The starting design was a 66-residue minibinder that sat against an EfeO-type cupredoxin-like domain-containing protein from Actinomycetota. Its fourth and fifth strands, a loop and its helix met an acidic surface made of target strands and loops.

Target sequence: MKRILVAVGLLTALTACSSSSEVAPTETIAAESSVVDAAAVIEISVIVGENSGPDRTETVALGSTVRISLLNSGSEDDFHLHGYDVASGEVPAGEEAVIEFVADAAGEFELESHVTGEVLLVITVQ

Starting binder sequence: GYYYYDDDNYYYYYDGDNYYYLYYERDGDRYNYYTYDSRKDRFRRITGSEEDLRRAIERFKRRYAQ

This is the structural model for those sequences.
Amino acid sequence: MKRILVAVGLLTALTACSSSSEVAPTETIAAESSVVDAAAVIEISVIVGENSGPDRTETVALGSTVRISLLNSGSEDDFHLHGYDVASGEVPAGEEAVIEFVADAAGEFELESHVTGEVLLVITVQ
Amino acid sequence: GYYYYDDDNYYYYYDGDNYYYLYYERDGDRYNYYTYDSRKDRFRRITGSEEDLRRAIERFKRRYAQ
């Protein structure tokens, strides 16, 4: 929206320096050609309420197979990775679930508890 | 909270020291939504469906709107 763009624009005099958008340093150059590397499975372990939250960010390479293991330490829940539209289904209290997907679209994606409405982590695919 | 504002595709909360916003735009049959947390200086651009966006807005409102 035009209103917020003006404010952000002024604050982002340091945008080039914010750094976290520095994709160039690595790697990614040939990353796409290695998208078929089935041996590259990225394991992400989530213990709900202990190492989870909107501040948690996990970066994975475009084309990776990602396996998210969720230990549901709370009440019965259903965890959803937005964008990729994969979900754990119903996970009873104290049980584990696995969400697995191929990270074939670049961007940032939220893993959310559909019972509590809280974000457990954000996955950056690049 | 102290000051809550929403208008069309923009949601904003200011608690006297820090501000937080969610802004979204349609991108084809999906949405991009941009969130900012001034306390952490954390900006994110999240991609998702209309349902994903509605949940993100609901989360923002639940946290900040009275």

Every structure here was predicted, and every binding outcome was inferred from those predictions rather than measured.

On one side of the site, binder K40 and R42 formed salt bridges with target D55, while binder R44 reached target P54, T57 and V122. Binder Y33, I46 and T47 lay along the target strand carrying E108 and E110. From the binder helix, R55 paired with target E112 and R59 with target E110 and E112, while D52 rested against the target loop at H82 and G83. This design was the first baseline, and each variant was made from, and compared with, the baseline of the time.

The Y10F mutation left the modelled interaction about the same. Neither tyrosine nor phenylalanine at this position in the binder's second strand made steady contact with the target, so the hydroxyl group appeared to contribute little. Y10 was retained.

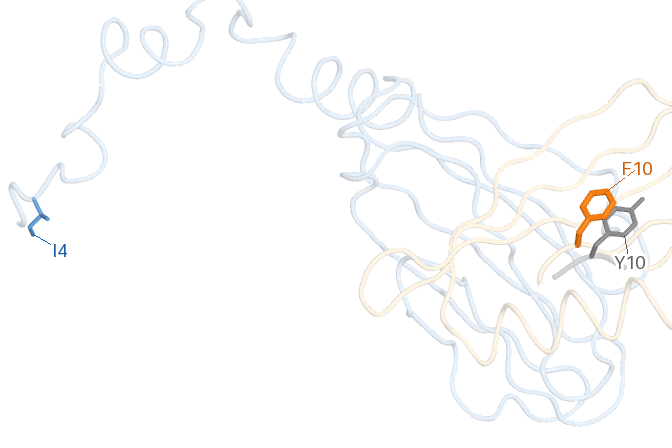
Binder Y10F with target I4, showing the old side chain in gray, the new one in orange and the target residue in blue. These views use one predicted model apiece and draw its polar contacts as dashes; only those that persist from model to model count as bonds in the text.

With R55H, the modelled interaction became weaker. From the binder helix, R55 had packed against target E112 and H114, forming a salt bridge with the glutamate and hydrogen bonds with the histidine's backbone and side chain. The variant could not be placed reliably and was dropped. Histidine is shorter and mostly neutral, which probably made it a poor partner for target E112.

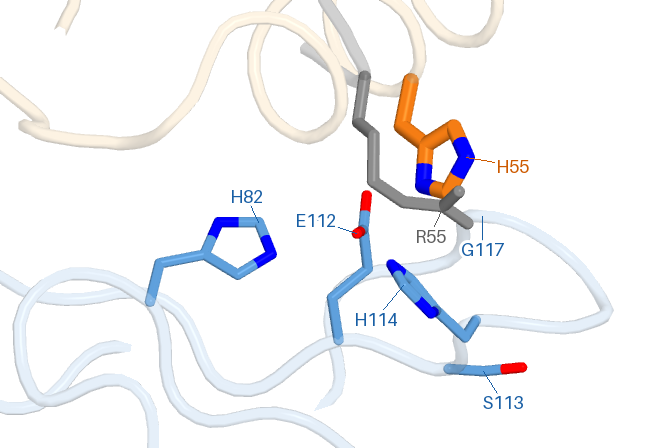
Binder R55H with target H82, E112, S113, H114 and G117.

Combining Y23W and R62F weakened the modelled interaction. Binder Y23, in the third strand, had no steady target partner, whereas R62 in the helix had hydrogen-bonded to the backbone of target G117. The variant's position on the target was uncertain. Phenylalanine cannot supply that bond, but the added bulk of tryptophan may also have mattered, and neither mutation was kept.

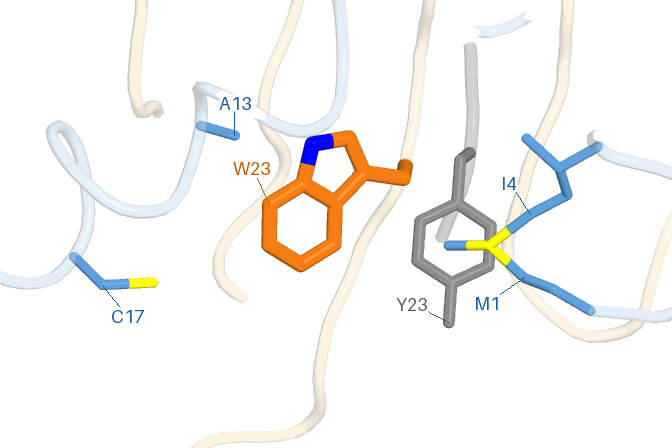
Binder Y23W with target M1, I4, A13 and C17.

I46M strengthened the modelled interaction and became the baseline. Like isoleucine, methionine at this fifth-strand position packed against target E108 and E110. Elsewhere, binder R30 gained a salt bridge with target D85, while binder Y33 lost its packing against target E110 and binder T47 lost its backbone hydrogen bond to target E108. The flexible, unbranched side chain may have let the interface settle differently, though these mixed changes did not clearly explain the gain.

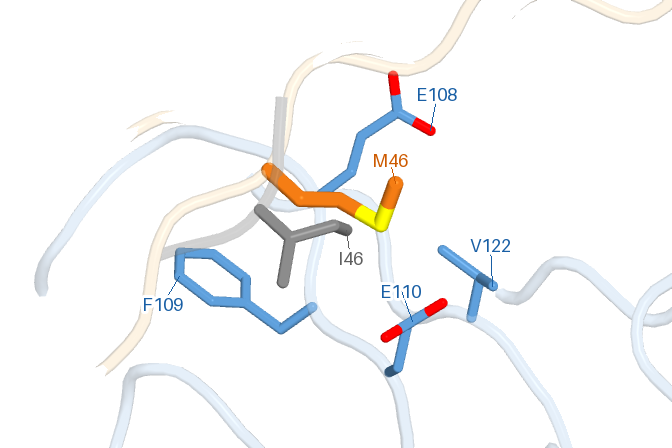
Binder I46M with target E108, F109, E110 and V122.

The variant carrying R42S and K61R had a much weaker modelled interaction and was discarded. Binder R42, in the fifth strand, had packed against target D55 and formed a salt bridge with it, while K61 in the helix had no stable contact. No dependable binding arrangement emerged. Removing the positive charge beside target D55 was the likelier cause, although the mutations were not tested separately.

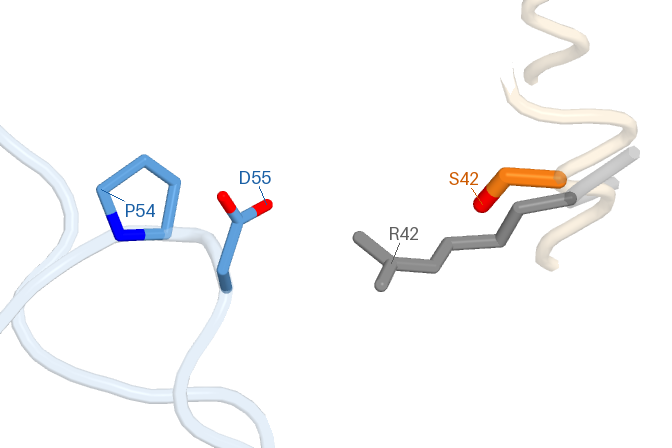
Binder R42S with target P54 and D55.

The modelled interaction grew stronger with Y5Q, which joined I46M in the baseline. Neither residue at this position in the binder's first strand touched the target consistently, so the contacts offered no explanation.

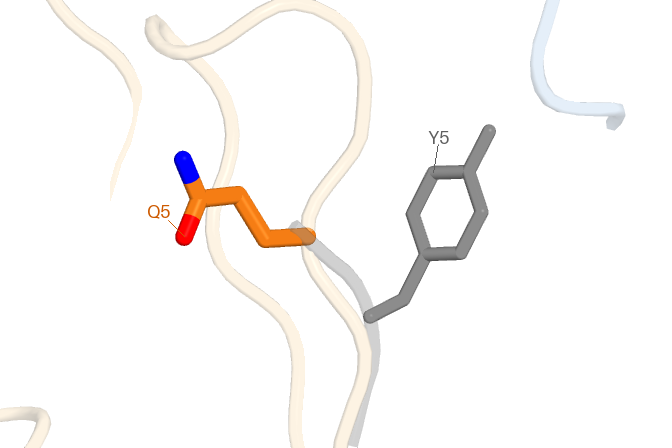
Binder Y5Q, with the old binder laid onto the new pose and no target residue near enough to draw.

Y33L made the modelled interaction much weaker. The tyrosine, in the binder's fourth strand, had hydrogen-bonded to target E110, and with leucine the binder had no well-defined placement. Leucine's shorter, nonpolar side chain cannot donate a hydrogen bond to a carboxylate, which plausibly accounted for the loss. Y33 stayed.

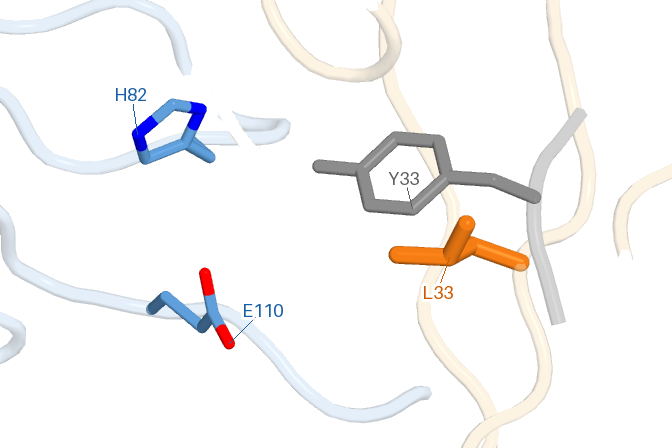
Binder Y33L with target H82 and E110.

R59L also weakened the modelled interaction sharply and was rejected. From the binder helix, R59 had formed salt bridges with target E110 and E112 while packing against target V119. The leucine variant could not be positioned with confidence, suggesting that a hydrophobic side chain was no substitute for a positive charge between these glutamates.

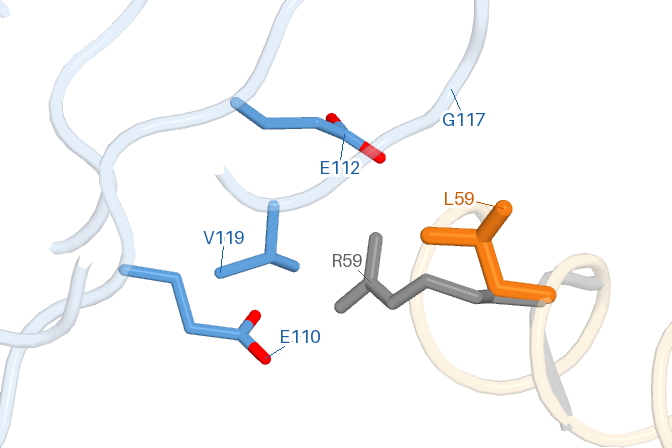
Binder R59L, laid onto the earlier design's pose, with target E110, E112, G117 and V119.

Together, D41H and D52H gave a far weaker modelled interaction. Binder D41, in the fifth strand, had no steady contact, but D52 in the helix had packed against target H82 and hydrogen-bonded to the backbone of target G83. Although D52 lay near the like charge of target D85, the variant lacking it found no reliable placement. Histidine may have fitted this loop poorly, but an effect of D41H could not be excluded. Both aspartates were retained.

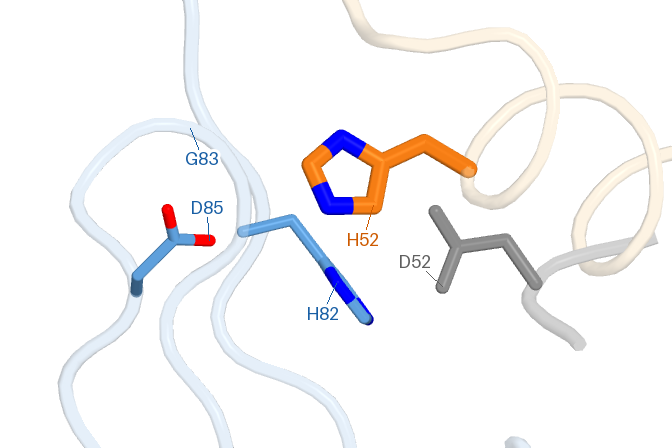
Binder D52H with target H82, G83 and D85.

F43L produced a stronger modelled interaction and was carried forward. This fifth-strand binder residue only grazed target E108, both before and after the mutation, so direct contacts did not account for the advantage of the smaller side chain.

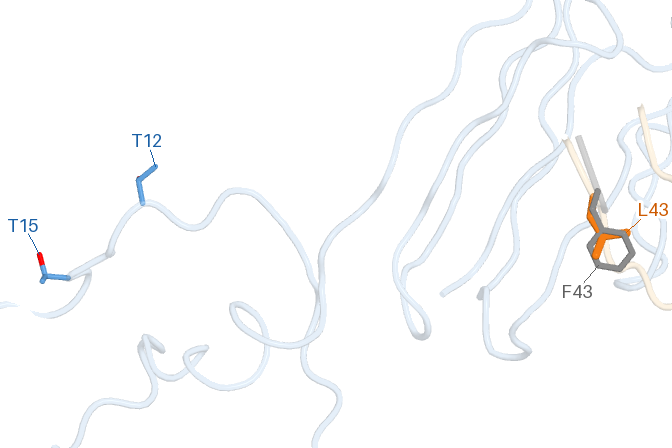
Binder F43L with target T12 and T15.

When T47N was paired with R59I, the modelled interaction became much weaker. Binder T47 had packed against target F109, and binder R59 had bridged target E110 and E112. The variant lacked a convincing pose and was set aside. In light of R59L, losing the arginine could have been enough, leaving the effect of T47N unresolved.

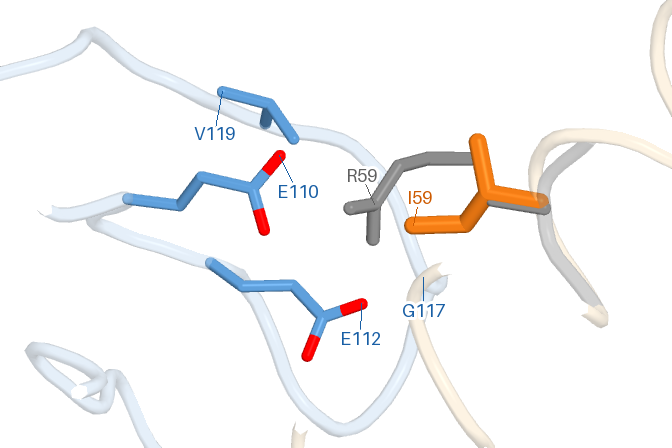
Binder R59I, laid onto the earlier design's pose, with target E110, E112, G117 and V119.

R30M with T47K strengthened the modelled interaction, and both entered the baseline. In the binder's fourth strand, M30 packed against target G83, where arginine had hydrogen-bonded to the backbone. In the fifth, K47 kept threonine's contact with target F109, added packing against target A106 and G107, and restored the backbone hydrogen bond with target E108.

Binder Y33 also gained hydrogen bonds to target H82 and E110 and packed against the latter. Binder D52 no longer lay close to target D85, and binder R55 lost packing against target H82. A better fit along the target strand was a plausible reason for the gain, but neither mutation could be credited alone.

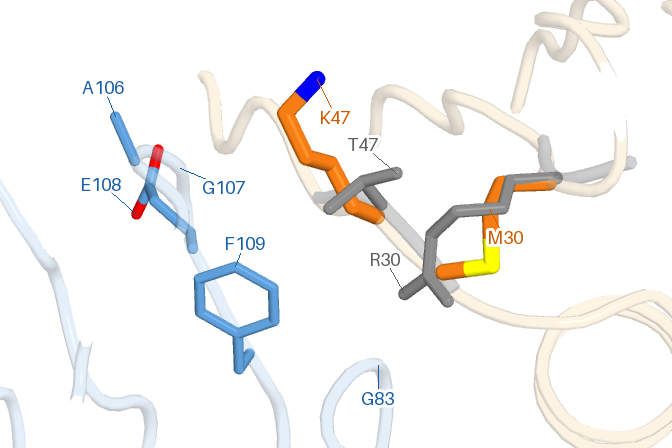
Binder T47K and R30M, with the old binder laid onto the new pose, beside target G83, A106, G107, E108 and F109.

A much weaker modelled interaction followed R44S. From the binder's fifth strand, R44 had hydrogen-bonded to target T57 and the backbone of target P54, packed against target E108 and V122, and formed a salt bridge with that glutamate. Serine probably lacked the reach and charge to tie these parts of the target together. The variant's placement was unreliable, and R44 was kept.

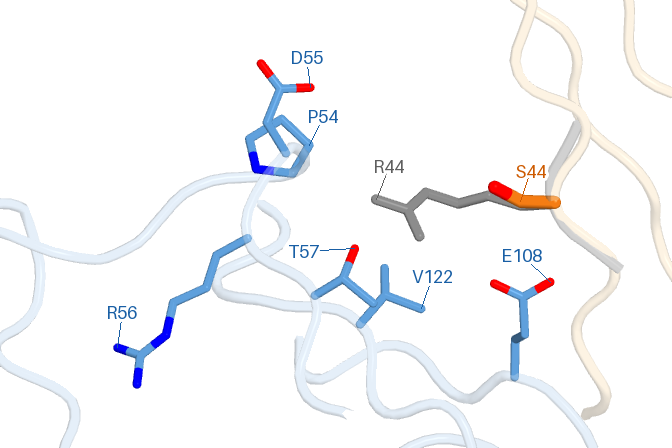
Binder R44S, laid onto the earlier design's pose, with target P54, D55, R56, T57, E108 and V122.

Y21W left the modelled interaction essentially unchanged and was not adopted. Neither aromatic residue at this position in the binder's third strand held a steady contact with the target, consistent with the larger ring making little difference.

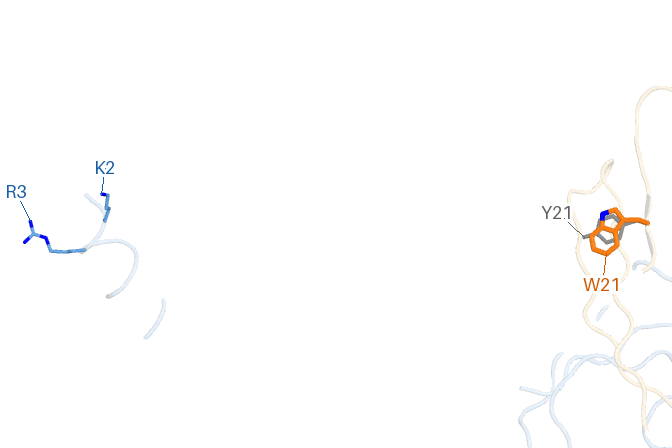
Binder Y21W with target K2 and R3.

R45L greatly weakened the modelled interaction, so the baseline stood. Binder R45, in the fifth strand, had used its backbone to hydrogen-bond with target E108, including a backbone-to-backbone bond, whereas L45 only brushed that residue. Because leucine has the same backbone groups, the effect was presumably indirect, perhaps through a shift of the strand or the loss of positive charge near an acidic surface.

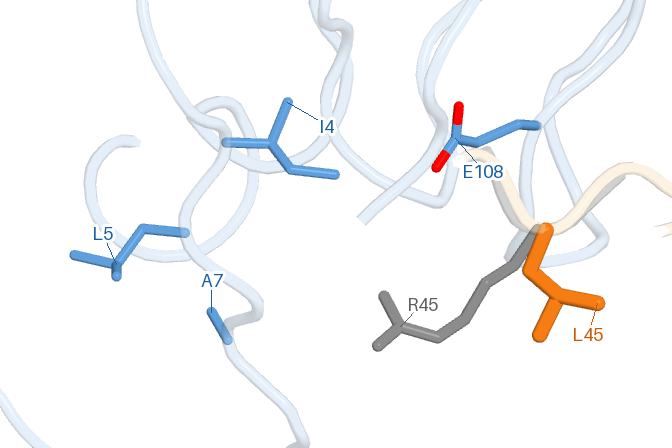
Binder R45L with target I4, L5, A7 and E108.

The modelled interaction was far weaker with Y33M and K47E, and neither was kept. Binder Y33 had hydrogen-bonded to target H82 and E110, and binder K47 had lain along target A106 to F109. The variant had no trustworthy pose. Methionine removed the hydroxyl group and glutamate introduced a negative charge near target E108, so either or both could have been responsible.

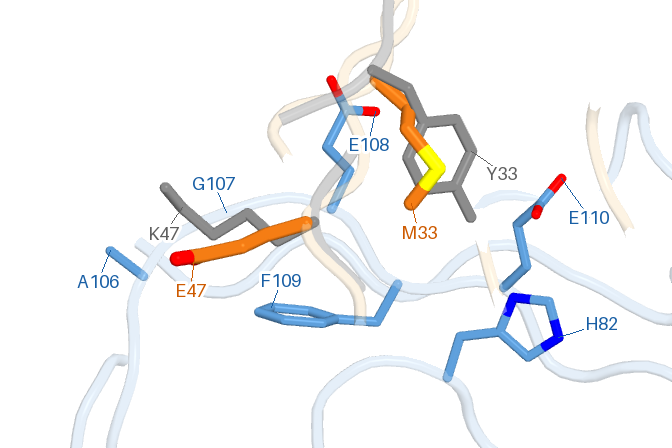
Binder K47E and Y33M, laid onto the earlier design's pose, with target H82, A106, G107, E108, F109 and E110.

R55Y resulted in a much weaker modelled interaction and was discarded. Tyrosine still packed against target E112 and H114 and hydrogen-bonded to the histidine, but the salt bridge and the bond to the histidine's backbone were gone. Binder R42 also lost its packing against target D55, and binder R45 and R59 lost hydrogen bonds to the backbones of target E108 and G117, respectively. Taken with R55H, this suggested that a polar ring could not replace arginine's charged, flexible side chain.

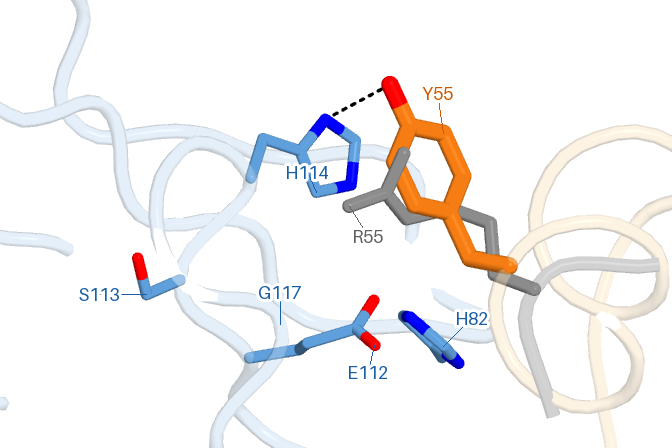
Binder R55Y with target H82, E112, S113, H114 and G117.

The best design overall carried Y5Q, R30M, F43L, I46M and T47K. Its modelled interaction was much stronger than that of the starting design, and its interface was predicted with confidence.

Final binder sequence: GYYYQDDDNYYYYYDGDNYYYLYYERDGDMYNYYTYDSRKDRLRRMKGSEEDLRRAIERFKRRYAQ

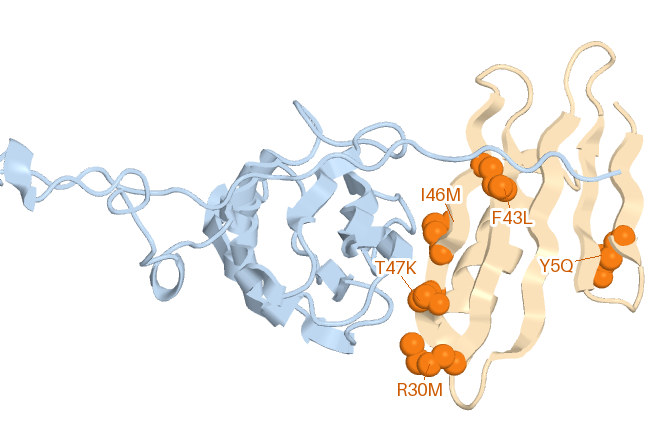
The final complex, with the target in pale blue, the binder in pale orange and the side chains that differ from the start as orange spheres.

For this target, the predictions favored long, positively charged side chains facing the acidic surface: binder K40 and R42 at target D55, R44 at target E108, R55 at target E112, and R59 between target E110 and E112. They also favored a hydrogen-bonding tyrosine at binder position 33, and a fifth strand whose backbone paired with target E108, with arginine at 45 and methionine at 46. Binder M30 and D52 at the target's G83 loop, and K47 along target A106 to F109, belonged to the favored arrangement, though they were tested only in paired mutations. Glutamine at binder position 5 and leucine at 43 helped for reasons the contacts did not reveal. The changes to avoid, according to the predictions, were replacing the binder's arginines at 44, 45, 55, 59 and probably 42 with uncharged residues, or replacing Y33 with a nonpolar side chain.